Engineer: A tyrosine on a helix, flanked by glutamates and an arginine, marks this site on the Streptomyces immunity protein Imm1.

The target is MSSLAITWTLGSHGWASVKVADELGEAEALASYITDAPEEFLYAVARLVLGDEDTRAEFEGEPQVYRWFFHRDGSDVDARLVRADDAQAPDSSGVVLWSGRHTVTALARSAVRAFDLIDYEQGVEAYESQWGRPFPRTELEALRTAMRSHQRATATNGTASQAGR

The starting nanobody is QVQLQESGGGLVQPGGSLRLSCAASGFTFSSSTMSWVRQAPGEGREWVSRIYSGAKYIYYADSVKGRFTIARDNVKNTLYLLMDSLKSDDTAVYYCARKEKDEILLRFLYYWGQGTQVTVSS

A model of the two together, with the target as the first chain:
Amino acid sequence: MSSLAITWTLGSHGWASVKVADELGEAEALASYITDAPEEFLYAVARLVLGDEDTRAEFEGEPQVYRWFFHRDGSDVDARLVRADDAQAPDSSGVVLWSGRHTVTALARSAVRAFDLIDYEQGVEAYESQWGRPFPRTELEALRTAMRSHQRATATNGTASQAGR
Amino acid sequence: QVQLQESGGGLVQPGGSLRLSCAASGFTFSSSTMSWVRQAPGEGREWVSRIYSGAKYIYYADSVKGRFTIARDNVKNTLYLLMDSLKSDDTAVYYCARKEKDEILLRFLYYWGQGTQVTVSS
């Protein structure tokens, strides 16, 4: 069972806190709405599910930035959350706040669950009031679609392999 | 073809005012998120202000809040930055930027203008 949990907590006036936790550790990233942190994050995970080997997302914390780096290795993902001093800092720099290795499916489910929980418990009007921009429905559905395609492809490969044995 | 052309920069004394304009073409301006970004000599780019389509959602960096006003004119396809109470720290090249969401590639792309110089000096 995956222990990976990602939680998006809305502050007020365009701020959000994003907590990542697993069996080995936890960390928190901050996001200002000056950039499209929710949409970039959802798209970065969606591209990873669709087969990109490396994706990233960056949150603006004013002035610190929080960078997610995802590296796909087969069905697994090596993930890092890094805090850097500002947007000009090179990707090779900063403090690693958290790292973990999970299945791409576990990562995708955690991301979908985080936004489904906001939608279910608070609703899109409250999201827009607190975050300051519309709920990322298009990007959430893009991730959901990517997950369905991945599940179909994995089931097809597994069926073909098992059928040969 | 996306084109963004800034104008209205210049030399101004501290406490002065300027209005920057960005003429836009080659895309649907009224549905685009537009930003002002600045770069001081020897420094990286700093986000200044952002305006969503429809002008309903507006953000300012804390360093300019209360002094700068972003506005858009969807009839003229023009983005504005009204700058009041200018300080020496506001000296920079100011760029207009357009955000495009690519729903096929699942990415955000930014397009930048050439910039206009603002110099605040006594």
């Amino acid at each position: 069972m995956s222990s990976l949990a990602i939680t998006w907590t809305l502050g007020s006036h365009g701020w959000a806190s994003v907590k990542v936790a697993d069996e080995l550790g936890e960390a928190e990233a901050l996001a200002s709405y000056i950039t499209d942190a929710p949409e970039e994050f959802l798209y970065a995970v969606a591209r990873l599910v669709l087969g990109d080997e490396d994706t990233r997302a960056e949150f603006e914390g004013e002035p610190q930035v929080y960078r997610w780096f995802f590296h796909r290795d087969g069905s697994d993902v090596d993930a890092r959350l890094v805090r850097a001093d500002d947007a000009q800092a090179p990707d090779s720099s900063g403090v690693v706040l958290w790292s973990g290795r999970h299945t791409v499916t576990a990562l995708a489910r955690s991301a979908v669950r985080a936004f489904d929980l906001i939608d279910y418990e608070q609703g899109v009007e409250a999201y827009e009031s607190q975050w300051g921009r519309p709920f990322p429905r298009t990007e959430l559905e893009a991730l959901r679609t990517a997950m369905r395609s991945h599940q179909r492809a994995t089931a097809t490969n597994g069926t073909a392999s098992q059928a040969g044995r | 073809q996306v084109q963004l052309q800034e104008s209205g920069g210049g030399l101004v004394q501290p406490g002065g005012s300027l209005r920057l304009s960005c003429a836009a073409s080659g895309f649907t301006f009224s549905s685009s998120t537009m930003s002002w970004v600045r770069q001081a000599p020897g420094e990286g780019r700093e986000w200044v202000s952002r305006i969503y389509s429809g002008a309903k959602y507006i953000y300012y960096a804390d360093s300019v809040k209360g002094r700068f006003t972003i506005a858009r004119d969807n009839v003229k396809n023009t983005l504005y930055l009204l700058m009041d109470s200018l300080k020496s720290d506001d000296t920079a090249v100011y760029y207009c930027a357009r955000k495009e969401k690519d729903e096929i590639l699942l990415r955000f792309l930014y397009y930048w203008g050439q910039g206009t110089q603002v110099t605040v000096s006594s």

Analyst: Every structure and outcome here is computed, and none is confirmed by experiment. Numbering runs sequentially along each chain. That tyrosine, target Y43, meets K101, L106 and F108 of the binder's CDR3 loop, while CDR2 covers the target loops around I34 and R133.

Engineer: What do Y to T at position 57, Y to F at position 59 and L to F at position 106 do to the binder?

Analyst: The modelled interaction gets much weaker, with no reliable pose. The tyrosines originally hydrogen bond to target E128 and E62, so losing those bonds may contribute.

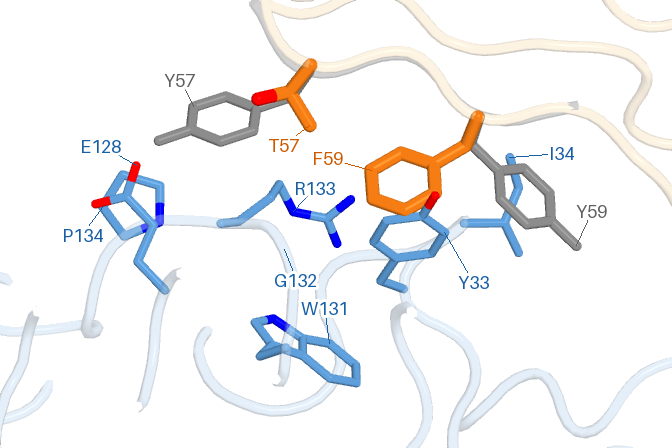
Y59F and Y57T overlaid on the earlier pose near target I34 and E128, with old side chains gray, new ones orange and target residues blue. These views use one predicted model apiece and draw its polar contacts as dashes; the text follows the consensus of the predictions, so the two can differ.

Engineer: And Y to Q at position 59, R to N at position 107 and F to L at position 108?

Analyst: The predicted effect is strongly negative, and placement is uncertain. Smaller side chains may fail to replace the rings lying against target Y33, I34 and Y43.

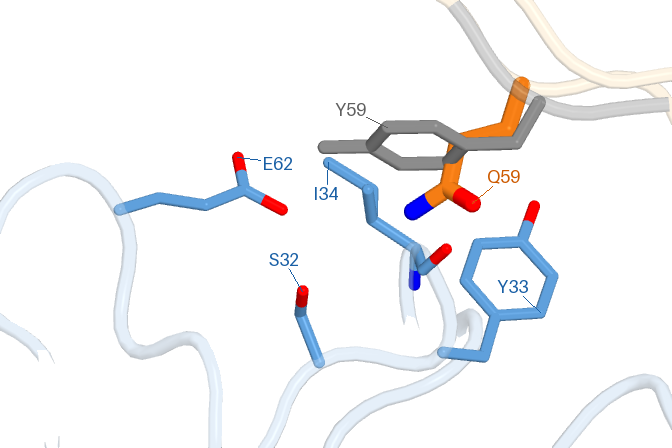
Y59Q beside target Y33, I34 and E62.

Engineer: What about Y to W at position 52, S to E at position 53 and Y to E at position 110?

Analyst: This design is superior by the score and becomes the running best. W52 gives up a hydrogen bond to target R133 but still lies against it, and a broader ring may suit arginine. Neither glutamate makes steady contact, though the credit cannot be separated.

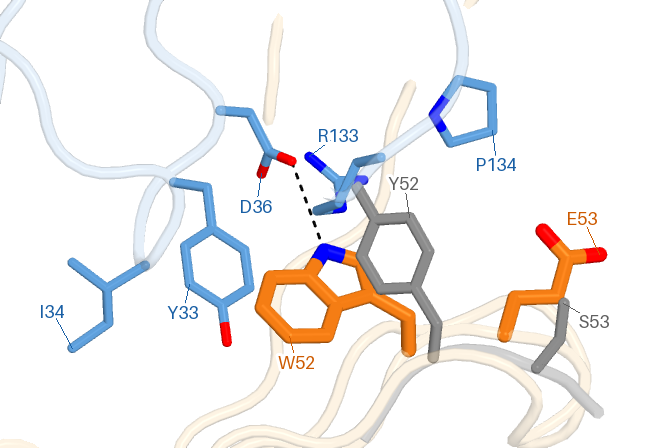
Y52W and S53E with target Y33 and R133.

Engineer: From there, E to S at position 53, E to S at position 100 and L to S at position 109?

Analyst: That is expected to reduce affinity sharply. No dependable pose emerges, yet none of the replaced residues steadily touches the target, so contacts do not explain it.

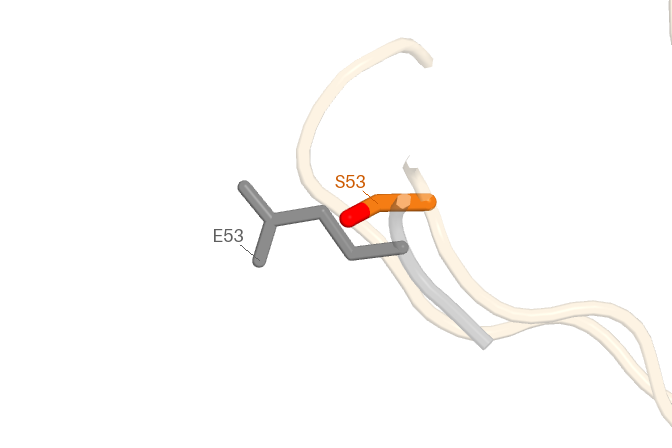
E53S overlaid on the earlier pose, with no target residue close enough to draw.

Engineer: How about Y to F at position 57, D to K at position 102 and F to H at position 108?

Analyst: It is expected to be a far weaker binder, and its pose is unresolved. Phenylalanine cannot keep the hydrogen bond to target E128, and histidine may pack less well against target Y43.

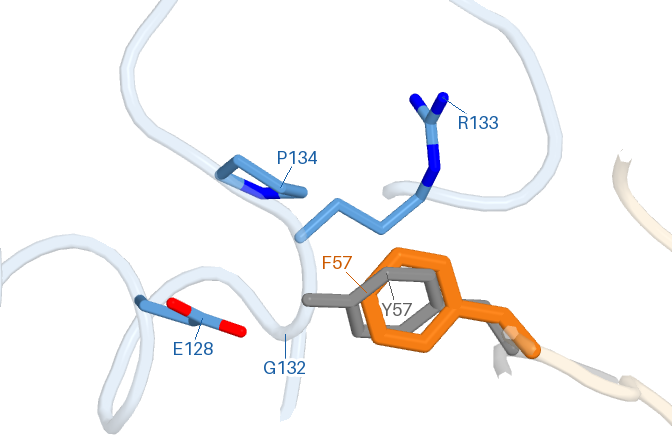
Y57F overlaid on the earlier pose near target E128, R133 and P134.

Engineer: And E to V at position 103, I to E at position 104 and L to S at position 109?

Analyst: The modelled interaction gets stronger, and all three carry forward. Position 103 only grazes target Y43 before and after, and the others make no steady contact. Elsewhere, binder W47 gains packing against target T35 and E60, and binder R107 a salt bridge to target D52, suggesting an indirect benefit.

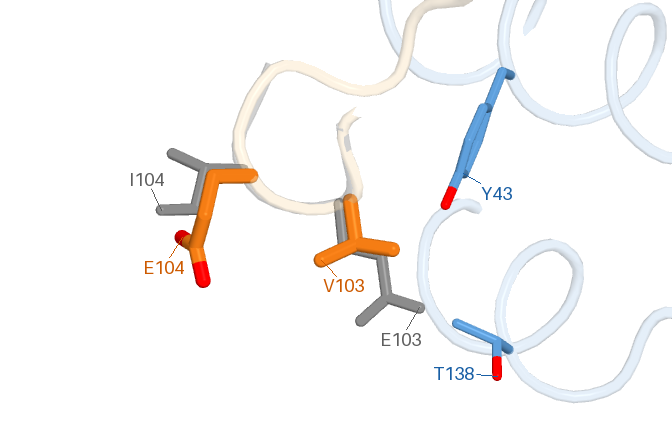
E103V and I104E with target Y43 and T138.

Engineer: What of D to I at position 102, L to F at position 106 and R to S at position 107?

Analyst: The predicted effect is negative. F106 reaches further, to target L50 and A142, but S107 loses the salt bridge to target D52, which may outweigh that packing. Position 102 stays marginal.

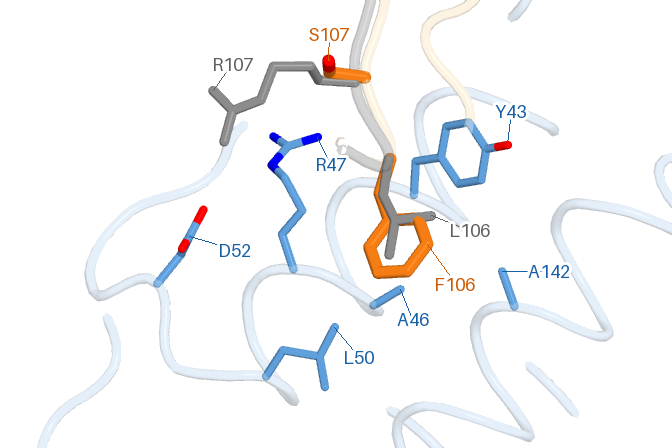
L106F and R107S among target R47, L50, D52 and A142.

Engineer: And T to S at position 33, G to D at position 54 and A to P at position 55?

Analyst: These are expected to enhance affinity, giving a new running best. None makes steady contact. Binder W52 shifts from target I34 to Y33, while binder K56 loses its salt bridge to target E128 and binder Y57 leaves target G132. The contacts offer no clear reason, though loop shape might.

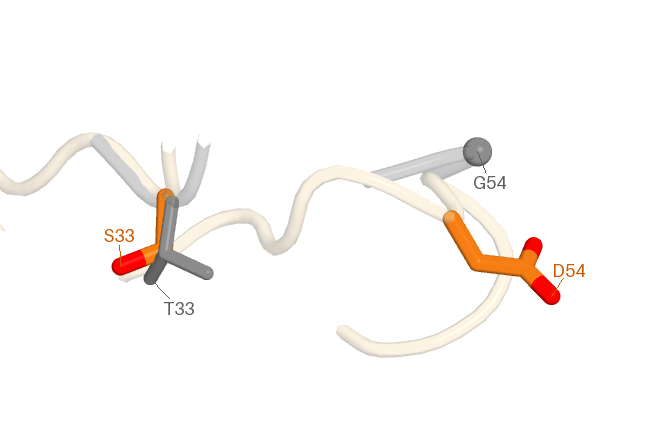
T33S and G54D, with no target residue close enough to draw.

Engineer: What about V to P at position 103, L to V at position 106 and F to P at position 108?

Analyst: The design is far inferior by the score and cannot be placed reliably. It loses a ring against target Y43, and the prolines may distort CDR3.

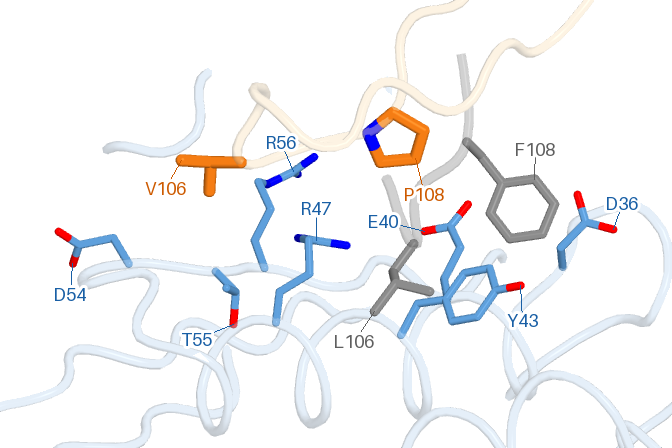
F108P and L106V overlaid on the earlier pose near target E40, Y43 and R47.

Engineer: And W to V at position 52, Y to K at position 59 and R to M at position 107?

Analyst: The modelled interaction gets much weaker. V52 loses target Y33, K59 the hydrogen bond to target E62, and M107 the salt bridge to target D52. A new bridge from binder E53 to target R133 apparently cannot compensate.

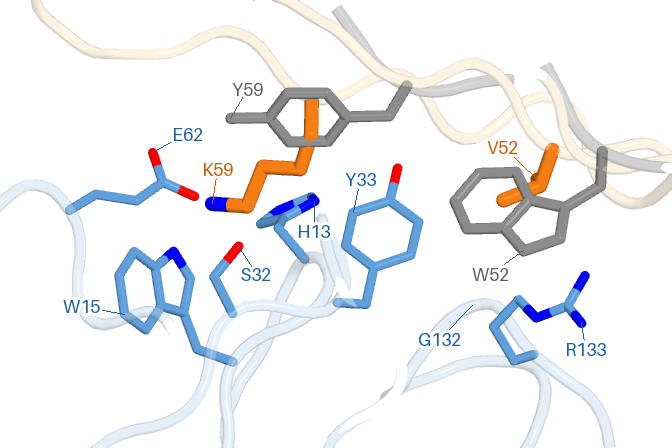
Y59K and W52V near target Y33, E62 and R133.

Engineer: How about R to K at position 50, Y to M at position 59 and V to M at position 103?

Analyst: The predicted effect is strongly negative. K50 keeps the salt bridge to target D36 but loses arginine's packing and backbone hydrogen bond at target I34. M59 still covers target Y33 and I34, without bonding to E62. Position 103 remains peripheral.

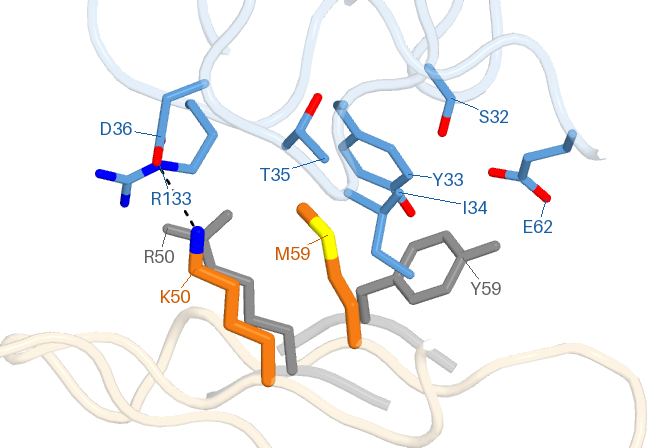
Y59M and R50K near target I34, D36 and E62.

Engineer: And R to S at position 50, Y to D at position 59 and F to V at position 108?

Analyst: This is expected to be a much weaker binder, with no trustworthy pose. Large contacting side chains all shrink, and aspartate may repel target E62.

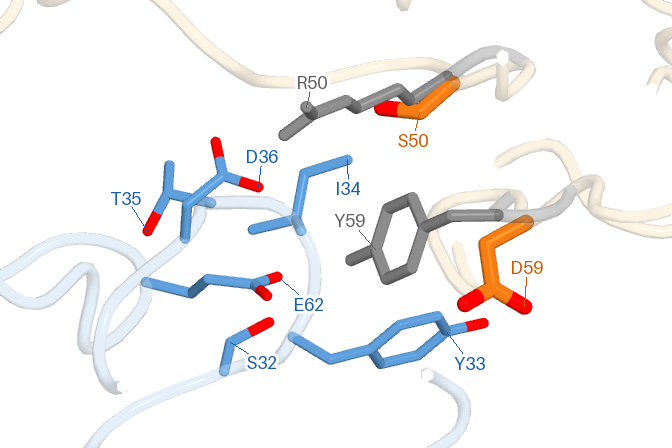
Y59D and R50S overlaid on the earlier pose near target I34, D36 and E62.

Engineer: What of R to K at position 50, L to Q at position 106 and F to N at position 108?

Analyst: It is far inferior by the score, and placement is again uncertain. Polar amides probably substitute poorly for hydrophobic packing around target Y43.

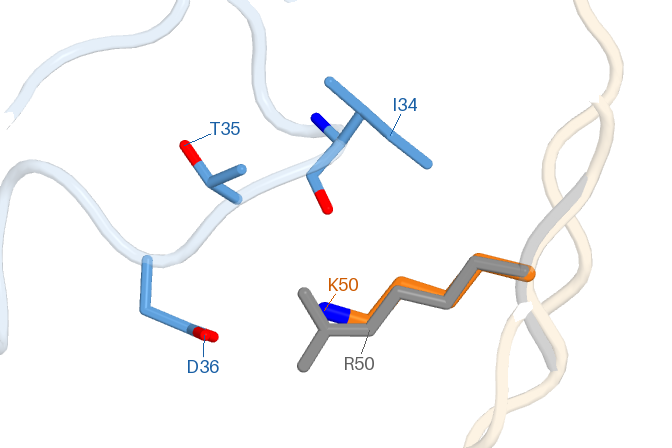
R50K overlaid on the earlier pose beside target I34, T35 and D36.

Engineer: And R to K at position 50, Y to M at position 59 and R to Y at position 107?

Analyst: These are expected to reduce affinity greatly. The hydrogen bonds to target I34 and E62 disappear. Y107 removes a like charge beside target R47 but also forfeits the bridge to target D52.

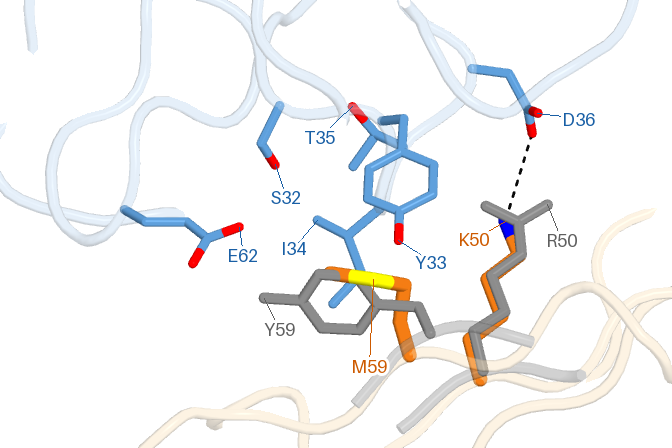
Y59M and R50K with target Y33, I34, D36 and E62.

Engineer: What about S to T at position 33, W to R at position 52 and S to K at position 109?

Analyst: The modelled interaction gets far weaker. R52 loses target Y33 and sits against target R133, plausibly an unfavorable charge pairing. The other two make no steady contact, while binder W47 loses target T35 and E60.

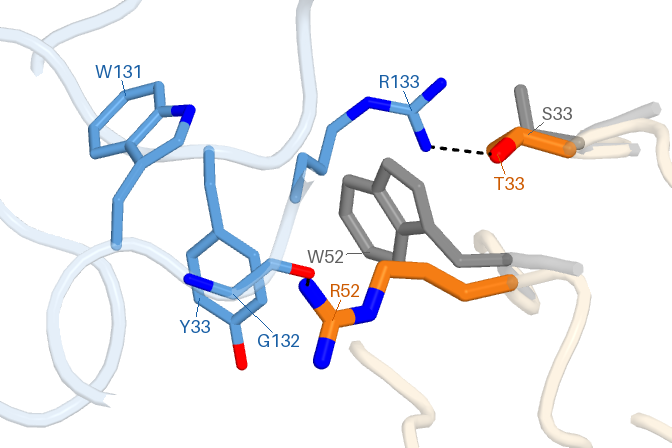
W52R and S33T near target Y33 and R133, with the old binder overlaid on the new pose.

Engineer: And R to K at position 50, Y to M at position 59 and L to I at position 106?

Analyst: The predicted effect is heavily negative. K50 only brushes target I34 and D36, M59 lacks the bond to target E62, and I106 keeps its packing but loses the backbone hydrogen bond to target R47. Binder K99 also loses target D36.

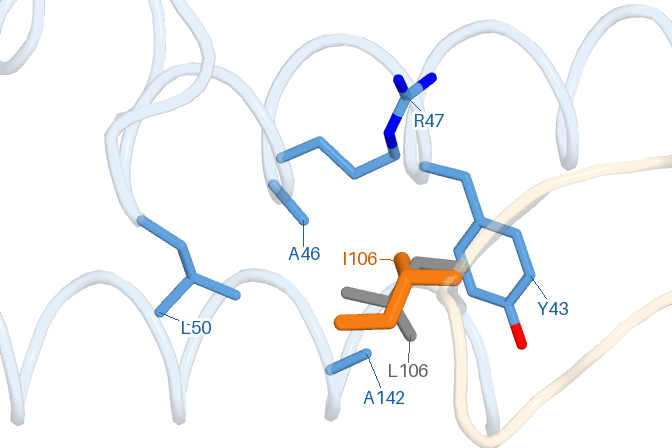
L106I beside target Y43 and R47.

Engineer: Which design comes out best overall?

Analyst: The one combining the substitutions of the third, sixth and eighth designs. It is expected to be a much stronger binder than the start, and its interface is confidently predicted.

Its sequence is QVQLQESGGGLVQPGGSLRLSCAASGFTFSSSSMSWVRQAPGEGREWVSRIWEDPKYIYYADSVKGRFTIARDNVKNTLYLLMDSLKSDDTAVYYCARKEKDVELLRFSEYWGQGTQVTVSS

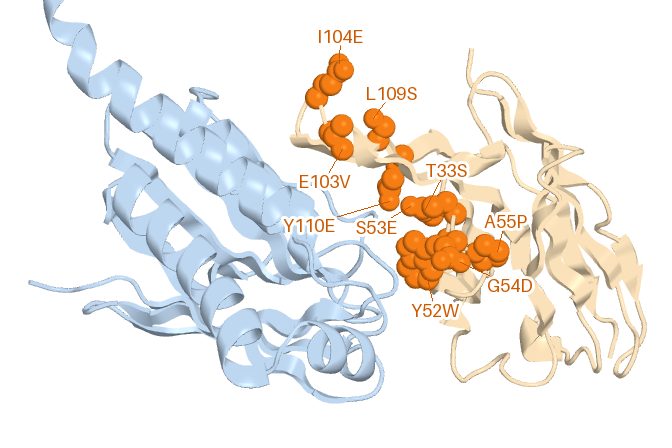
The final complex, with the target pale blue, the binder pale orange and side chains that differ from the start as orange spheres.

Engineer: So what does this target want from a binder?

Analyst: The predictions favor aromatic packing combined with specific polar bonds. In CDR2, that means R50 on target I34 and D36, W52 against target Y33 and R133, and tyrosines at 57 and 59 bonding to target E128 and E62. Framework W47 adds packing on target I34, T35 and E60.

In CDR3, they favor hydrophobic L106 and F108 around target Y43, with positive K99, K101 and R107 pairing with target D36, E139 and D52 respectively.

They disfavor shrinking these side chains or removing their bonding groups, even by conservative swaps. Because substitutions come in groups, each preference is an inference, but the predicted gains all come from designs that keep this core and mostly vary the residues around it.